# Swaps in a nanobody against archaeal CutA

The nanobody covered a mostly helical surface of CutA, an archaeal divalent cation tolerance protein. Two helical stretches and the loops beside them presented a mix of charged and hydrophobic side chains.

Target sequence: MPADPDIYKIGVNIPAEFLEKLMDSVNDVMEPLYPNYDRTYMYWPVKGTWRPLPGANPYNGTVGKIEVADEMRIEFAVKKKDLEKVVRMIAEVHPYEEPAIDVIPMISWRSLTPSDAD

Starting nanobody: EVQLVESGGGLVQAGGSLRLSCAASGFTFSSYAMTWYRQAPGKEREWVAAILTDGSTFYADSVKGRFTISRDNSKNTVYLQMNSLKPEDTAVYYCNVRGSRGARSGNTYWGQGTQVTVSS

Predicted structure:
């Protein structure tokens, strides 16, 4: 495992009508990884599935019934220094009370190719 | 109906201070993150600061250490204390409601703005 990663991959599923707000809100609070590009994301359609249990207050679905919904999966990289800010902003703008936000440490591919090993 | 009304802008000499206010109504204020943006003539609107529902604050690098965002949930008001003002801080300042909890359409709501002019 990485001992002290400098970058993280963030992944989250979100209903499509909130995708633009999420991308704008994240971009507002993060520094670009490279100086000539910002608002850099990868996203694609997915199916989400879940079953709310007794005690849930679901944004979508009915307690005890399996739900399948169309969502967008969005993924992007973020510098460690911006990590908390970005994750907290995603949670604030996400329509779910408990969004599943994946935070994955990354190994830079350049760290696997030492500078004298062209 | 959601309403946001900014105030406290004005003309100030470089190095001076101003305190902006944004009075909010038409929604449960304490349940939403509040943000400040600014827009200088001919430039894109840029994010300045955010205060989250738990009170955590975040700032753009250009204002960090000089500006302080705060909120008073009992008055439905968010503030921006601006110290050590520079001519490049000249802009119309907007408050904005960010967050989707309780919002039906995911709409973003803006105030009308307050002008801040910093003379050299």
């Amino acid at each position: 495992m990485p001992a002290d990663p400098d970058i993280y991959k963030i992944g989250v599923n979100i209903p499509a009508e909130f995708l633009e707000k999420l991308m704008d809100s994240v971009n507002d609070v993060m520094e670009p990884l490279y100086p000539n590009y910002d608002r850099t994301y990868m996203y694609w359609p997915v199916k989400g599935t879940w079953r709310p249990l007794p005690g849930a207050n679901p944004y979508n679905g009915t307690v005890g019934k399996i739900e399948v919904a169309d969502e967008m999966r969005i993924e992007f990289a973020v510098k460690k220094k911006d990590l908390e800010k970005v994750v907290r902003m995603i949670a604030e703008v996400h329509p779910y009370e408990e969004p599943a936000i994946d935070v994955i440490p990354m190994i830079s591919w350049r760290s696997l190719t030492p500078s004298d090993a062209d | 109906e959601v309403q946001l009304v900014e105030s406290g802008g004005g003309l100030v000499q470089a190095g001076g201070s101003l305190r902006l206010s944004c009075a909010a109504s038409g929604f449960t204020f304490s349940s939403y993150a509040m943000t400040w943006y600014r827009q200088a003539p001919g430039k894109e609107r840029e994010w300045v600061a955010a205060i989250l529902t738990d009170g955590s604050t975040f700032y753009a690098d250009s204002v960090k250490g000089r500006f302080t965002i705060s909120r008073d949930n009992s008055k439905n008001t968010v503030y921006l204390q601006m110290n050590s003002l520079k001519p490049e801080d000249t802009a119309v300042y907007y408050c904005n409601v960010r967050g989707s909890r309780g919002a039906r359409s995911g709409n973003t709501y803006w105030g009308q703005g307050t002008q801040v002019t910093v003379s050299s």

All structures here were predicted, and the verdicts on binding were computed from them rather than measured. Numbering runs sequentially along each chain and follows no antibody scheme.

## R101->H

The binder was changed by R101->H in CDR3, and predicted binding suffered. The arginine had only grazed target A91 and H94, yet with histidine the complex could not be modelled with confidence. Such faint contacts did not explain the loss, and R101 stayed.

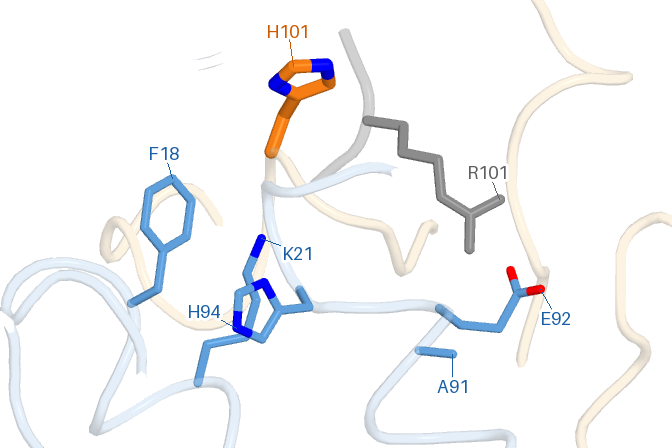
R101->H overlaid on the earlier pose, with the old side chain in gray, the new one in orange and target F18, K21, A91, E92 and H94 in blue. In every panel, a dashed line is a polar contact in that particular model; a bond that most other predictions lack is treated as absent in the text.

## S56->D

I'd call S56->D in CDR2 a loser for predicted binding. The serine had hydrogen-bonded to target R88, and the aspartate design had no reliable pose. An acid might seem a natural partner for arginine, but binder D54 already paired with R88, and a second negative charge may have been unwelcome so close by.

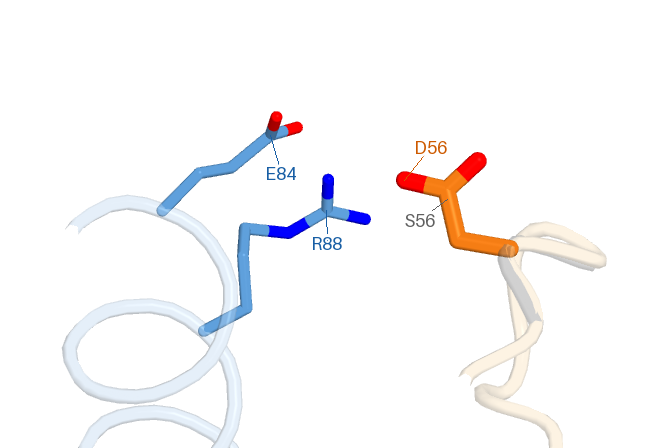
S56->D overlaid on the earlier pose, with target E84 and R88.

## L52->I

The consequence of L52->I in CDR2 was weaker modelled binding. Leucine had rested against target R88 and E92, whereas the isoleucine design could not be placed with any certainty. Isoleucine is the same size but branches nearer the backbone, which suggests that shape mattered here.

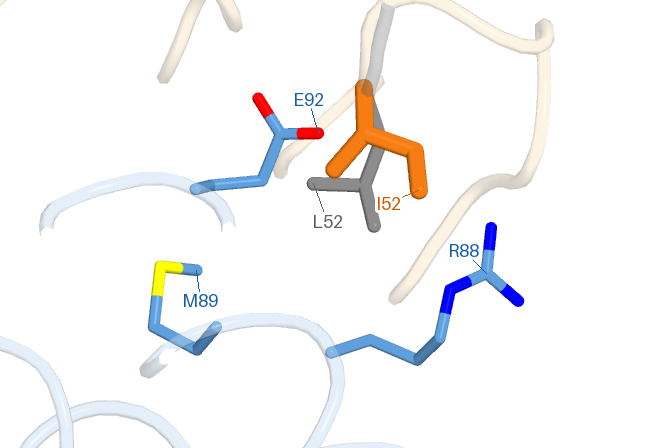
L52->I overlaid on the earlier pose, with target R88, M89 and E92.

## S100->Y

S100->Y in CDR3 was predicted to be a setback. Serine had lain against target F18 and hydrogen-bonded to the backbone of V93. No dependable pose emerged with tyrosine, perhaps because the ring could not fit where a small hydroxyl had reached the target's main chain.

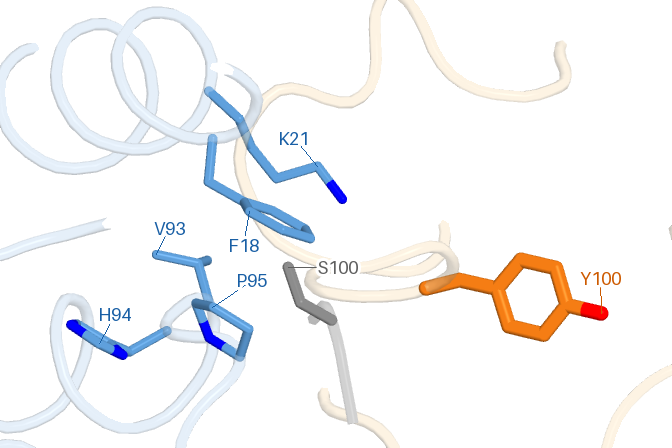
S100->Y overlaid on the earlier pose, with target F18, K21 and V93.

## F58->D

The swap F58->D was made in CDR2, and computed binding was impaired. The ring had leaned on target K85 and R88, and the aspartate design found no convincing placement. Both target residues are basic, but their long hydrocarbon stems probably gained more from a nonpolar cover than their tips could from an acid.

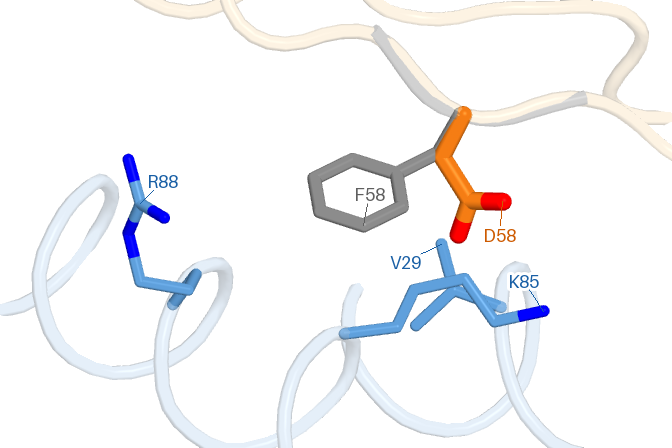
F58->D overlaid on the earlier pose, with target V29, K85 and R88.

## D54->Y

I'd count D54->Y in CDR2 as a loss for expected binding. It removed the charge behind a salt bridge to target R88 and left the pose uncertain. An aromatic ring was apparently no substitute for that pairing.

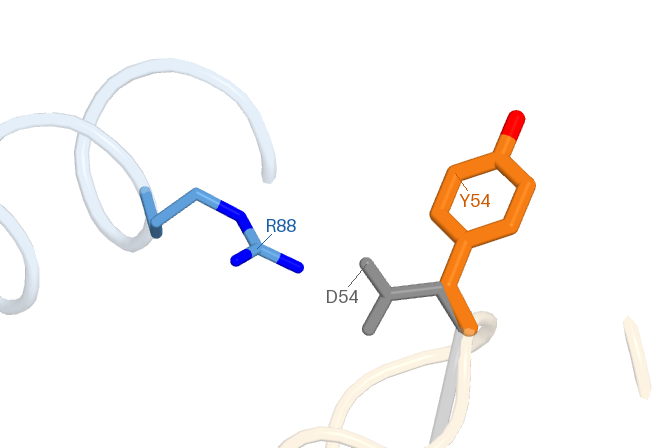
D54->Y overlaid on the earlier pose, with target R88.

## D54->E

The result of D54->E was weakened predicted binding. Glutamate kept the charge with which aspartate had bridged to target R88, but gave no trustworthy pose. Together with the tyrosine design, this suggested that the position needed aspartate's short reach as well as its charge.

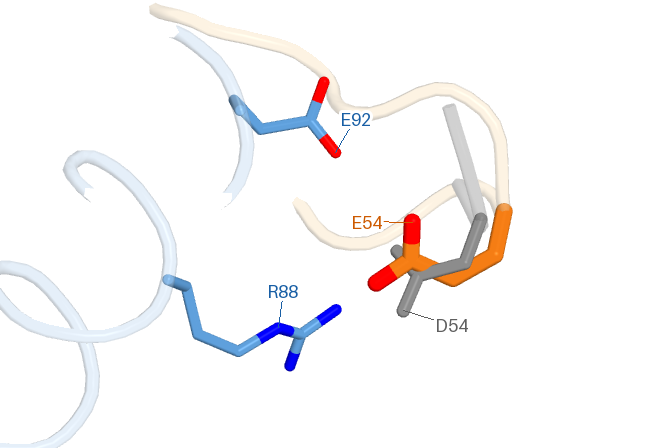
D54->E overlaid on the earlier pose, with target R88 and E92.

## G106->Q

G106->Q in CDR3 was likely a step backward, according to the prediction. Glycine had just brushed target K21, and with glutamine the binder's position was unresolved. That slight contact explained little, though the loop may have needed glycine's flexibility or small size.

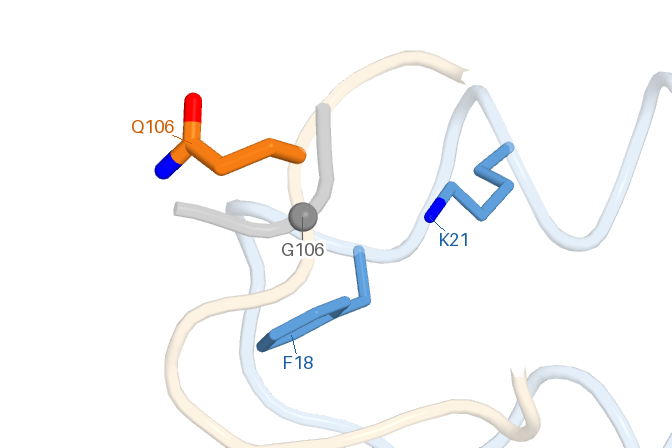
G106->Q overlaid on the earlier pose, with target F18 and K21.

## S56->G

The binder was altered by S56->G, with no net effect on modelled binding. The hydrogen bond to target R88 gave way to a glancing contact. That bond therefore seemed dispensable, and aspartate's trouble more likely came from what it added. The starting nanobody remained the best design so far.

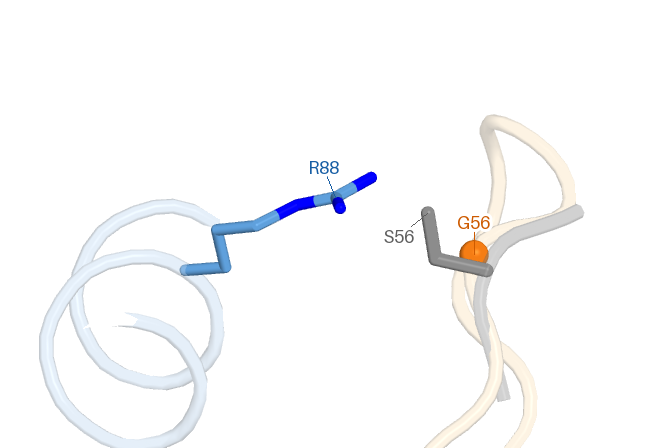
S56->G, with target R88.

## R98->Y

I'd call R98->Y in CDR3 a winner for predicted binding. Arginine had made a hydrogen bond to target S25 and a salt bridge with D28, while tyrosine only skimmed S25. Elsewhere, binder D61 came close to target E31, a like charge. These contacts did not account for the gain, but Y98 was carried forward in the new best design so far.

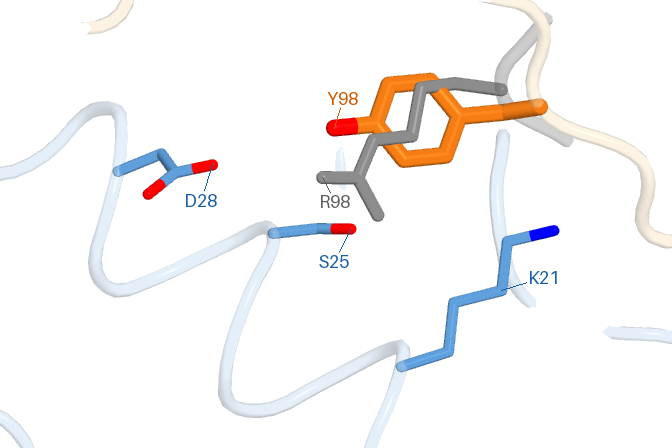
R98->Y, with target K21, S25 and D28.

## R101->K in the Y98 design

The consequence of R101->K was weaker computed binding. In this background arginine had no consistent target contact, and lysine made only a marginal one with target F18. The contacts offered no clear cause, and the swap was dropped.

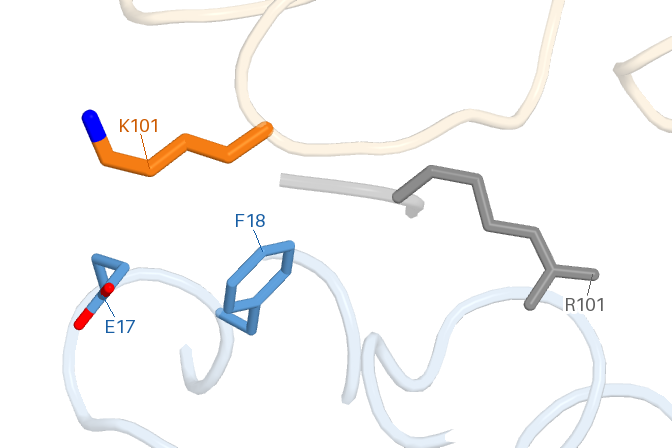
R101->K, with the old binder overlaid on the new pose beside target E17 and F18.

## R101->F in the Y98 design

R101->F was predicted to be a large setback. Although arginine had no lasting partner on the target, phenylalanine left the binder without a credible pose. Histidine had also fared poorly, so rigid rings may not suit this part of the loop.

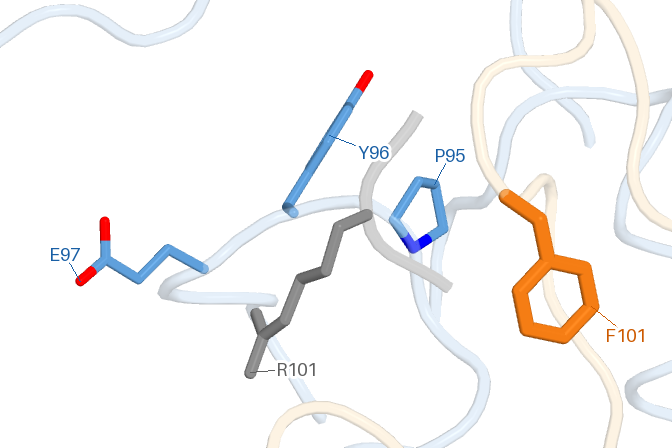
R101->F overlaid on the earlier pose, with target P95, Y96 and E97.

## S56->D in the Y98 design

The best design so far was changed by S56->D, and predicted binding fell sharply. Serine had still been hydrogen-bonded to target R88, and aspartate again gave no reliable complex. Since glycine had been tolerated earlier, added charge or bulk near binder D54 remained the likelier cause.

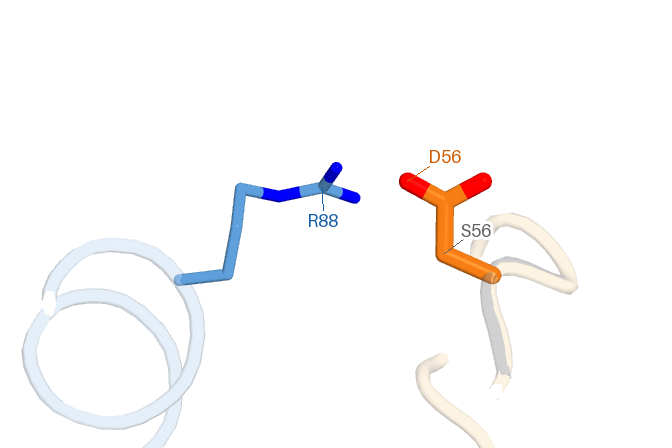
S56->D overlaid on the earlier pose, with target R88.

## Y32->N in the Y98 design

I'd count Y32->N in CDR1 as a gain for modelled binding. Neither residue held a steady contact with the target, so the effect was probably indirect, perhaps through the way the loops settled.

Binder T53 gained a backbone hydrogen bond to target E92 and recovered its packing against that residue. The backbone of binder Y98 bonded to target K21, and binder D61 no longer sat close to target E31. N32 was carried forward with Y98.

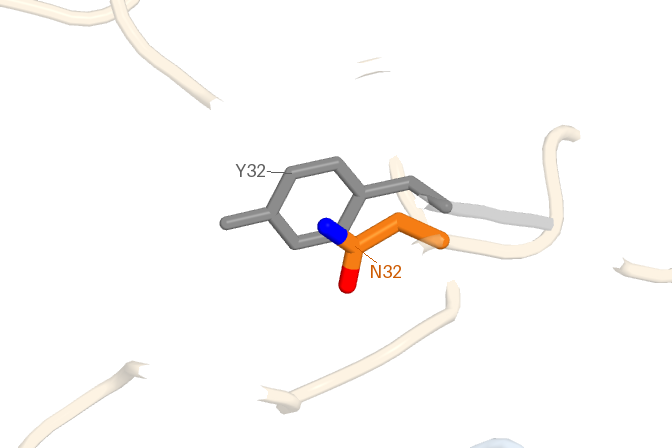
Y32->N, with no target residue near enough to be drawn.

## G99->L in the N32, Y98 design

The result of G99->L in CDR3 was much weaker expected binding. Glycine's backbone had hydrogen-bonded to target K21, and the leucine design could not be confidently positioned. A bulky side chain may have crowded the site or prevented the backbone shape behind that bond. G99 stayed.

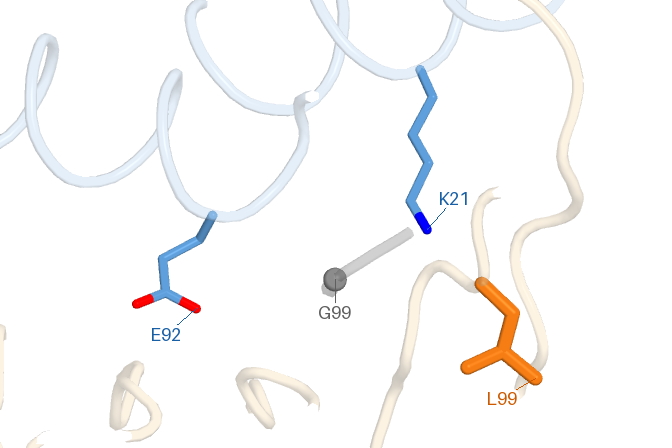
G99->L overlaid on the earlier pose, with target K21 and E92.

## R101->K in the N32, Y98 design

R101->K was predicted to be an improvement. Arginine had by now formed a hydrogen bond to the backbone of target A91. Lysine bonded to the backbones of target A91, E92 and H94 and lay against Y96 and E97, while binder V97 gained a backbone hydrogen bond to target K21.

Lysine's compact ammonium group plausibly suited the carbonyls exposed at the end of the helix. The same swap had lost before Y32->N, which suggests that it depended on the pose that came with N32. K101 was kept.

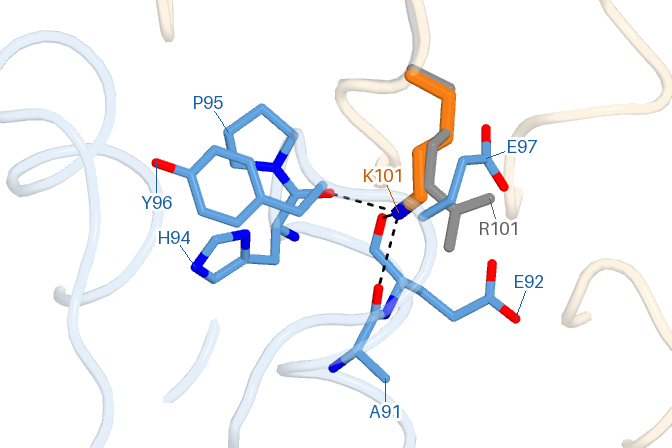
R101->K, with target A91, E92, H94, Y96 and E97.

## Y32->N, R98->Y and R101->K together

The best design overall carried these three swaps. Its predicted binding was far better than that of the starting nanobody, though the interface was modelled with only moderate confidence.

Final nanobody: EVQLVESGGGLVQAGGSLRLSCAASGFTFSSNAMTWYRQAPGKEREWVAAILTDGSTFYADSVKGRFTISRDNSKNTVYLQMNSLKPEDTAVYYCNVYGSKGARSGNTYWGQGTQVTVSS

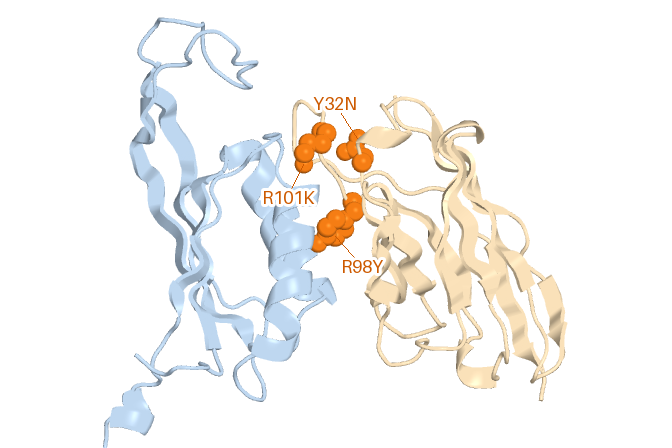
The whole final complex, with the target in pale blue, the binder in pale orange and the side chains from Y32->N, R98->Y and R101->K as orange spheres.

## What CutA wants from a binder

Around target K85, R88 and E92, the predictions favored the original CDR2: leucine at 52, a short acid at 54 and an aromatic ring at 58, with binder T53 hydrogen-bonding to E92. Position 56 accepted serine or glycine. Binder Y37 and W47 in the framework covered target D28 and V29, though they, like T53, were never varied.

In CDR3, the predictions favored a backbone able to hydrogen-bond to target K21 from binder positions 97 to 99, with small residues at 99, 100 and 106. They preferred tyrosine at 98, which ended up against target S25, M89 and V93. Lysine at 101 suited the target backbone around A91, E92 and H94, but only once the binder had asparagine at 32.

The predictions argued against rings at 100 or 101, bulk at 99 or 106, and aspartate at 56 or 58, despite the basic target residues nearby. Even the conservative swaps L52->I and D54->E were disfavored.